The binder covers a mostly helical face of a phage protein from Salipaludibacillus, where acidic and basic side chains mingle with hydrophobic ones beside a short loop. All structures and binding effects described here are computed, not measured.

Target: MAREELLKDVQTLLYELKETPILKNQTIFRLNETIKELRNMELNPNFTGTIQEIHIFADKVITSSHPNDVVHHHSLNIARWIEEVGLLINGGGKVTIDYEQRKGREV

Starting nanobody: QVQLVESGGGLVRTGGSLRLSCAASGSIDSGSLFKWYRQAPGLQREWIATIYGNGDTIYASSVEGRFTGSRENEETVYLYLNNLEPEDTAVYYCEVDQIAGRKFYWGQGTQVTVSS

Predicted complex (target, then binder):
């Protein structure tokens, strides 16, 4: 499926950003193009925010005079996005909310 | 341990406005982020906005231009709902994500009902 392959590509590219101390232009350009395609697709609405966050991040890296600083600033977000994209690949995963009590939960 | 309380929901007419509040009790790391979601009856939960630790906010296309998120401090965020339409009727939920350690907390939700 083109959608699942694009999501897997995003995950791979984010992992490359996380593990590589020096930003490679090829990685961020590929990420930006892949995320643009995904933004035009119908995705689980619980996770469209993940795609939008990555889109804005990639745009900031491309347009910044200090792209490595932008990547470093988002280092924890990159790790989170890798996990969230993984959930999206698996159909959104199971999200549990206690509707009778409607209180927050600690994981 | 963190608890979240959403408030500010209610019944408004089409074109009306509301301000939703989300207040956390307990310690919130300054790098944590807040998200707003909503869920209408019979629909999947929908992401609406992300508010980063520095206050930067991004929005779903369905609400951009009409909704505004803001962060008062580390523990409190708002969502201003303007030009409300019947399709905005939903329970609105706040979530805080303490990114390090993968801890996240949900509030109980606040009902927004938009009448025609």

Residues are numbered sequentially along each chain, not by an antibody scheme. Every mutation is in the binder and is made on the template, the best design so far, which changes only when a mutant surpasses it.

## Mutant 1

What do Tyr52→Asn and Tyr105→Phe do to the starting design? Predicted affinity is much lower, and no reliable pose emerges. In CDR2, Tyr52 lies against target Glu53 and hydrogen-bonds to it; the shorter Asn may manage neither. Binder Tyr105 has no consistent partner.

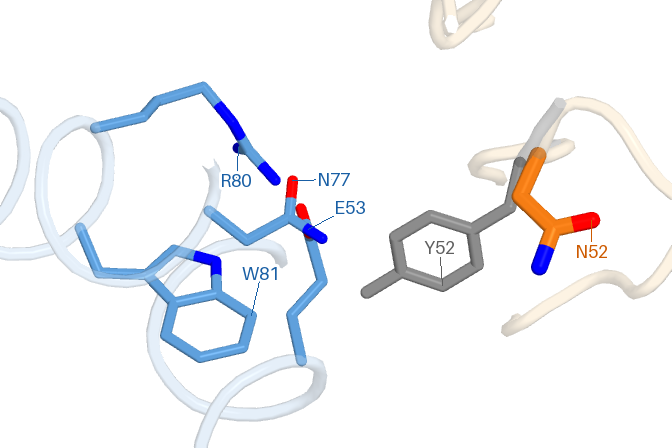
Tyr52→Asn overlaid on the template's pose, with the old side chain gray, the new one orange, and target Glu53, Asn77, Arg80 and Trp81 blue. Dashes in these pictures mark polar contacts in a single prediction; the description keeps to bonds found in a majority of the models.

## Mutant 2

How do the conservative Ile58→Leu and Ile99→Val fare? They are predicted to be highly damaging. Ile58 in CDR2 rests on target Gln52, Glu53 and Ile56, and Ile99 in CDR3 on target Leu76. The mutant has no dependable pose, and these contacts do not explain so large a loss.

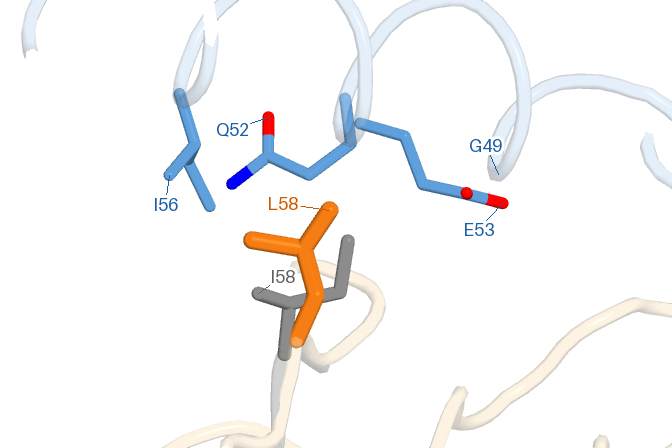
Ile58→Leu overlaid on the template's pose, near target Gln52, Glu53 and Ile56.

## Mutant 3

What follows from Tyr59→Met and Asp97→Thr? The mutant is far inferior by the score. Tyr59 only grazes target Gln52, while Asp97 in CDR3 sits near the like-charged target Glu84. Removing that repulsion is not enough here, and the placement becomes uncertain.

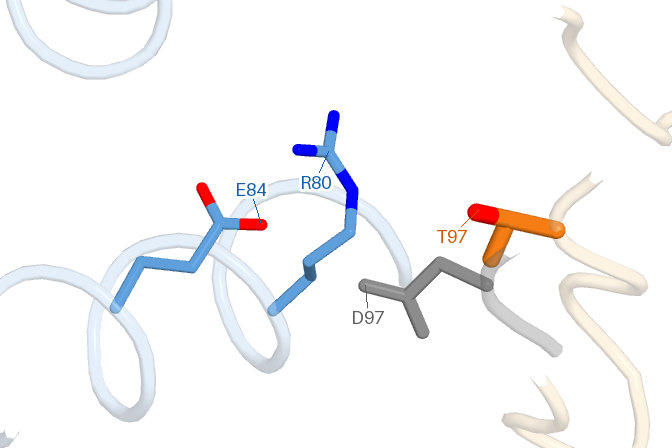
Asp97→Thr beside target Arg80 and Glu84.

## Mutant 4

And Leu33→Tyr with Thr50→Asp? This pair is computed to be strongly unfavorable and yields no trustworthy pose. Leu33 in CDR1 brushes target Asn77 and Arg80. Binder Thr50 hydrogen-bonds to target Glu53, so Asp would plausibly set one carboxylate against another.

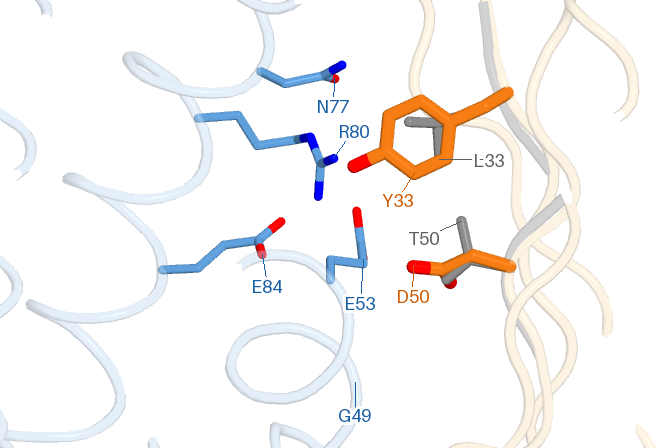
Leu33→Tyr and Thr50→Asp overlaid on the template's pose, near target Glu53, Asn77 and Arg80.

## Mutant 5

What happens with Tyr52→Phe and Ile58→Leu? The mutant is predicted to bind much worse. Phe lacks the hydroxyl that Tyr52 can offer target Glu53, and Leu reshapes a neighboring contact with the same residue. With no settled pose, their effects cannot be separated.

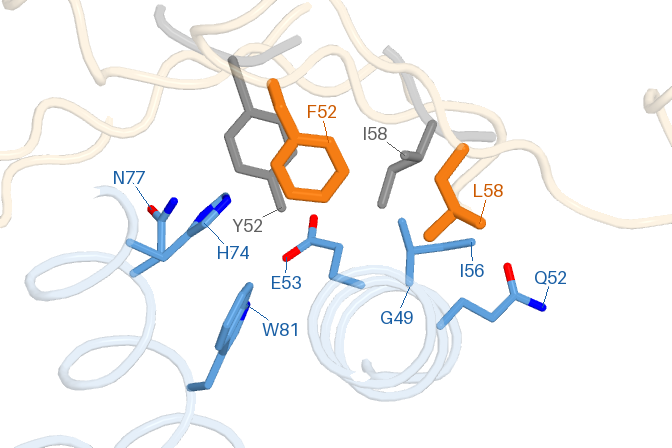
Tyr52→Phe and Ile58→Leu near target Gln52, Glu53, Ile56 and His74.

## Mutant 6

What about Tyr52→Ala with Tyr105→Asp? Predicted affinity is far lower, and the docking is unreliable. Ala removes both the ring and the hydroxyl facing target Glu53, while Asp adds an acid to CDR3 at a position with no regular target contact. Either could matter.

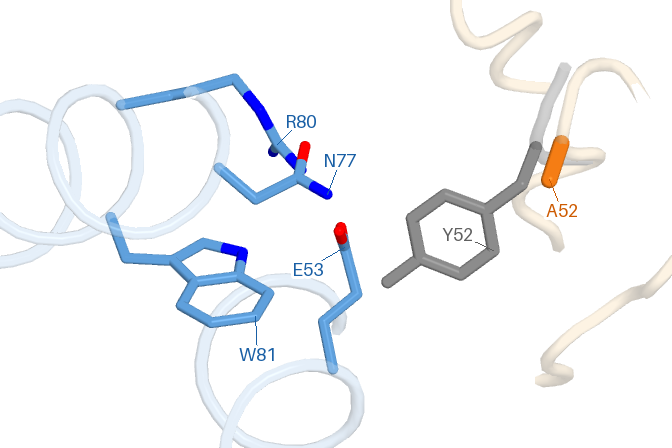
Tyr52→Ala overlaid on the template's pose, near target Glu53, Asn77 and Trp81.

## Mutant 7

How does Leu33→Asn combine with Ile58→Leu? The combination is predicted to be severely damaging. It makes a light contact with target Asn77 and Arg80 polar and alters the packing on target Ile56. No credible pose remains to show which is responsible.

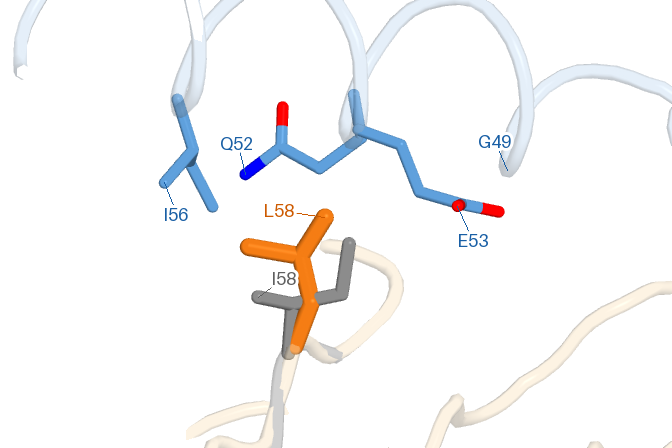
Ile58→Leu overlaid on the template's pose, near target Gly49, Gln52, Glu53 and Ile56.

## Mutant 8

What do Ile58→Arg and Tyr59→Glu bring? By the score, the mutant is greatly inferior. Arg might have paired with target Glu53, but no convincing pose appears. Two new charges may be a poor exchange for Ile58's hydrophobic contact with target Ile56.

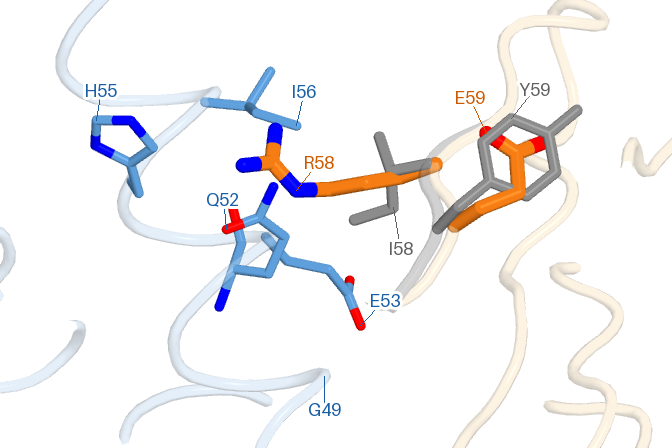
Ile58→Arg and Tyr59→Glu overlaid on the template's pose, near target Gln52, Glu53 and Ile56.

## Mutant 9

What is the effect of Gly31→Thr and Asp97→Phe? They are predicted to be advantageous, and the mutant becomes the template. Thr31 in CDR1 lightly meets target Leu76 and Asn77, where Gly had no stable contact. Phe97 drops the acid near target Glu84 and lies against target Arg80, whose long, flat-ended side chain suits an aromatic ring.

The binder shifts: Leu33 settles on target Asn77, Lys35 hydrogen-bonds to target Thr50, and Tyr52 loses its bond and packing with target Glu53. The new ring may contribute, since Thr97 offered none, but neither mutation is tested alone.

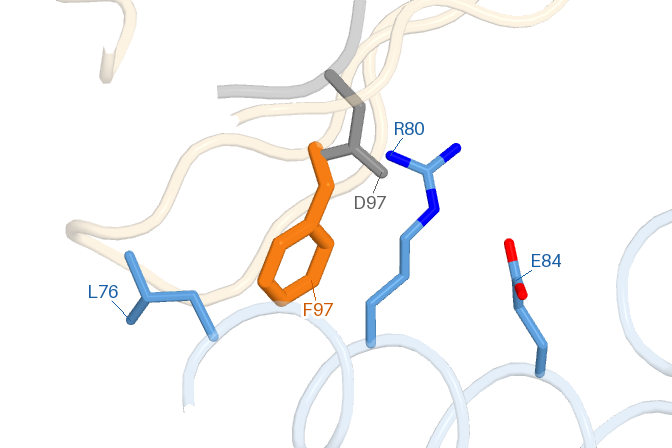
Asp97→Phe beside target Leu76, Arg80 and Glu84.

## Mutant 10

How does this template respond to Leu33→Tyr and Tyr52→Gly? It is predicted to bind far worse. Tyr33 keeps Leu's contact with target Arg80 but loses Asn77, and Gly52 gives up faint contacts with target Glu53 and Ile56. The binder moves, taking its framework Gln44 and Glu46 off target Pro45.

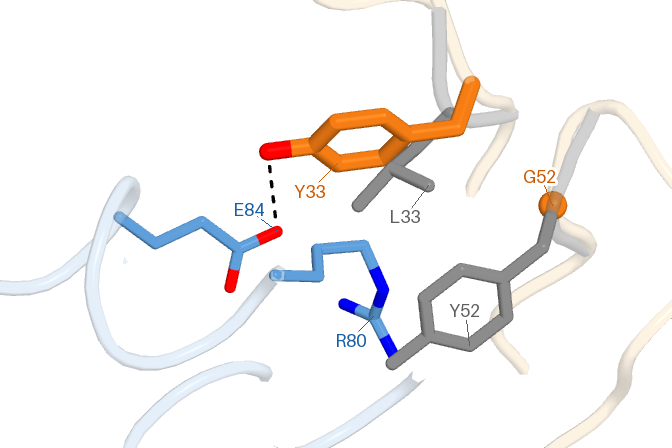
Leu33→Tyr and Tyr52→Gly near target Arg80 and Glu84, with the template overlaid on the new pose.

## Mutant 11

What comes of Asp29→Ser with Ile58→Leu? Predicted affinity is higher, and both are carried forward. Ser29 in CDR1 only skims target Leu76, removing a charge that lay against this hydrophobic residue. Leu58 spans target Gln52, Glu53 and Ile56, whereas Ile in this template reached only Ile56. As the pose adjusts, binder Phe104 gains target Leu87.

Leu58 also appeared in three poor mutants, so its value seems to depend on the template or the accompanying mutation.

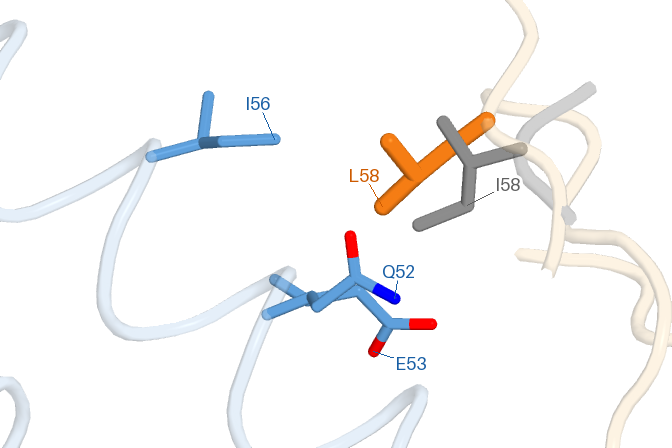
Ile58→Leu beside target Gln52, Glu53 and Ile56.

## Mutant 12

Where do Thr50→His and Phe104→Arg lead? The pair is computed to be unfavorable. His50 touches target Gly49 and Glu53 without Thr's hydrogen bond. Arg104 in CDR3 forms a salt bridge with target Glu84 and reaches target Tyr99, but abandons Phe's contacts with target Arg80, Glu83 and Leu87.

In the shifted pose, binder Tyr52 regains target Glu53 while binder Lys35 loses its salt bridge to it. The gains apparently do not cover the losses.

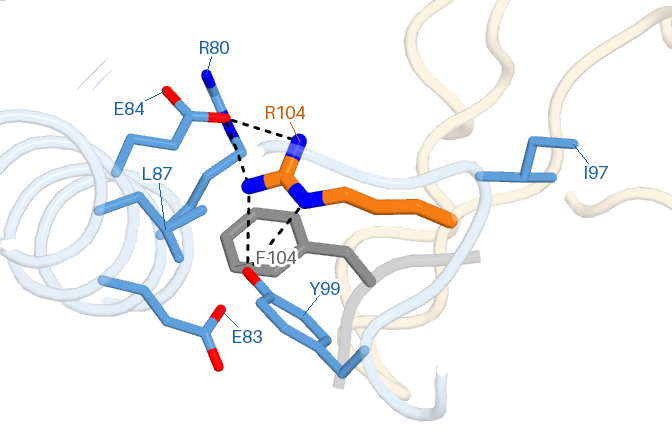
Phe104→Arg near target Arg80, Glu83, Glu84 and Leu87.

## Mutant 13

What of Phe97→Lys and Tyr105→Arg? The mutant is markedly inferior by the score and lacks a reliable pose. Phe97 lies on target Arg80 and Glu83, and Tyr105 on target Glu106. Despite those acids, the new positive charges may be repelled by Arg80, and two rings are lost.

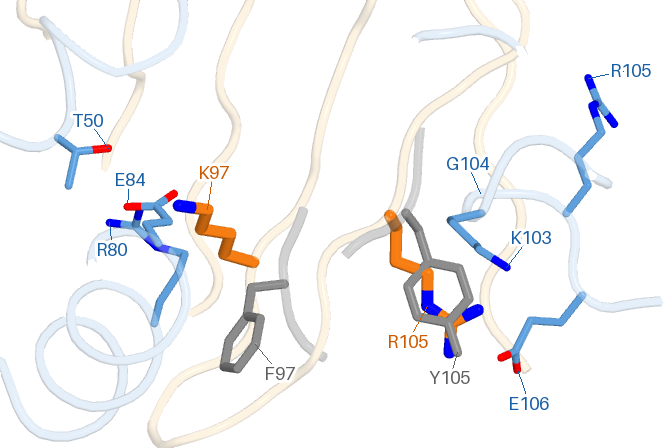
Phe97→Lys and Tyr105→Arg overlaid on the template's pose, near target Arg80, Glu84 and Glu106.

## Mutant 14

How do Leu33→Asn and Tyr52→Asp perform? Predicted affinity is sharply lower, and the pose moves. Asn33 hydrogen-bonds to target Asn77 and still touches target Arg80. Asp52 grazes Asn77 but loses Tyr's light contacts with target Glu53 and His74. Reduced hydrophobic cover, or an acid near Glu53, may outweigh the new bond.

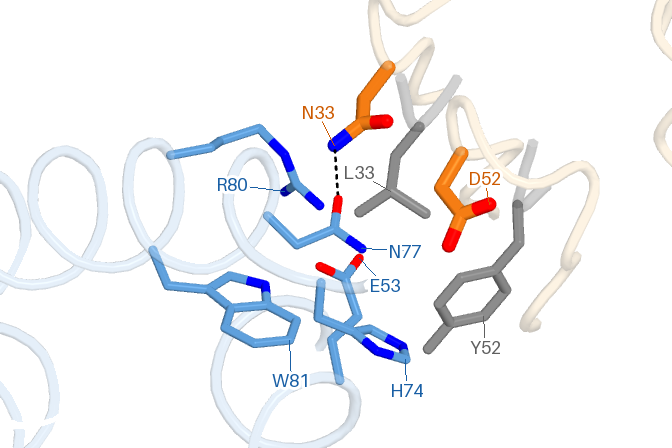
Leu33→Asn and Tyr52→Asp near target Glu53, His74, Asn77 and Arg80.

## Mutant 15

What results from Leu33→Phe and Phe104→Pro? They are predicted to be very damaging, leaving the placement unresolved. Pro cannot match Phe104's spread over target Arg80, Glu83, Glu84 and Leu87, and may distort CDR3. Phe33 may also fit target Asn77 and Arg80 less well than Leu.

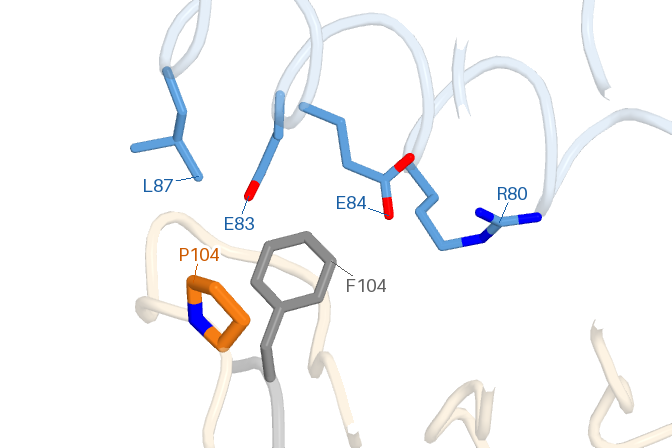
Phe104→Pro near target Arg80, Glu83, Glu84 and Leu87.

## Mutant 16

And Leu58→Phe with Phe104→Leu? The mutant is predicted to bind worse. Phe58 keeps target Glu53 and Ile56 but trades Gln52 for His74 and Trp81. Leu104 leaves the helix around target Arg80 for target Asn46. Binder Trp47 gains packing, while binder Tyr37 and Gln44 lose the target's Asn46 and Pro45. This rearrangement suggests that hydrophobicity alone does not preserve the fit.

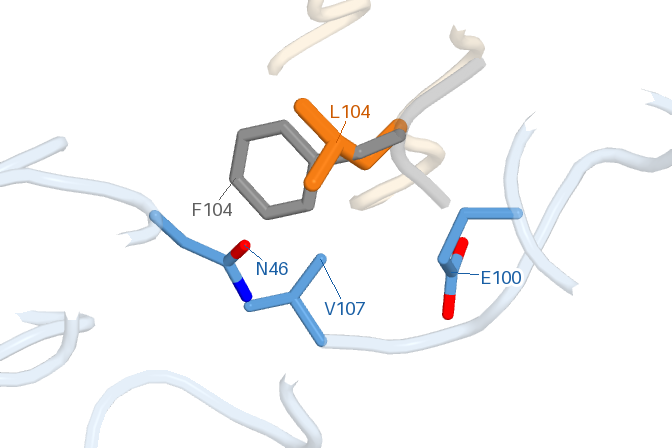
Phe104→Leu near target Asn46, Glu100 and Val107, with the template overlaid on the new pose.

## Mutant 17

What do Tyr52→Phe and Ile99→Thr do? The mutant is superior by the score and becomes the template. Phe52 rests on target Glu53 and His74, which Tyr only brushed, and Thr99 keeps Ile's contact with target Leu76. Binder Leu33 gains a backbone hydrogen bond with target Asn77, although binder Arg45 loses one with target Asn46 and Phe104 leaves target Leu87.

Unlike in mutant 5, Tyr52 here had no hydrogen bond to lose, which may explain why Phe now fits. Thr99 may share the credit.

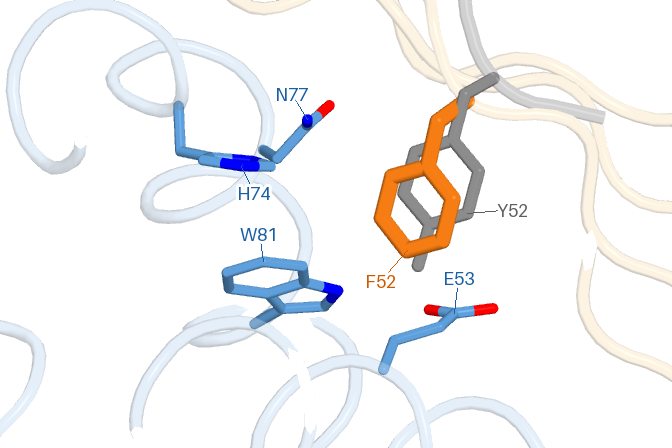
Tyr52→Phe beside target Glu53, His74, Asn77 and Trp81.

## What the target favors

Mutant 17 is the best design, combining Asp29→Ser, Gly31→Thr, Tyr52→Phe, Ile58→Leu, Asp97→Phe and Ile99→Thr. It is predicted to bind far better than the start, with a confidently modelled interface.

Final nanobody: QVQLVESGGGLVRTGGSLRLSCAASGSISSTSLFKWYRQAPGLQREWIATIFGNGDTLYASSVEGRFTGSRENEETVYLYLNNLEPEDTAVYYCEVFQTAGRKFYWGQGTQVTVSS

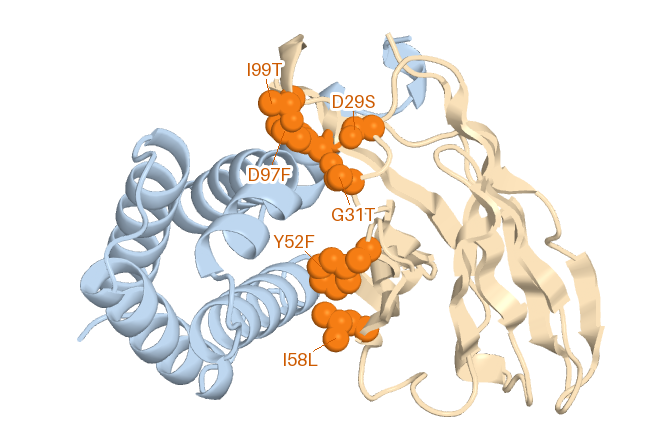
The final complex, with the target pale blue, the binder pale orange and side chains that differ from the start as orange spheres.

The predictions favor hydrophobic packing ringed by matched charges. Over target Arg80 and Glu83, they favor aromatic rings at binder positions 97 and 104, with Leu33 against target Asn77, Arg80 and Trp81. Around target Glu53, they favor the small hydrogen-bonding binder Thr50, a ring at 52, and an aliphatic side chain at 58 that reaches target Ile56.

Salt bridges join binder Lys35 to target Glu53 and Glu84, binder Asp56 to target Lys60, binder Glu95 to target Arg80, and binder Arg102 to target Glu83. Framework Tyr37, Glu46 and Trp47 hold the target's Pro45–Asn46 loop. None of these binder residues is varied, so their importance is inferred from the model.

The predictions disfavor acids near target Glu53, charges at binder 58 or 97, small residues at 52, and replacing Leu33, Thr50 or Phe104. Because mutations always come in pairs, these are tendencies, and even a conservative change can fare differently on another template.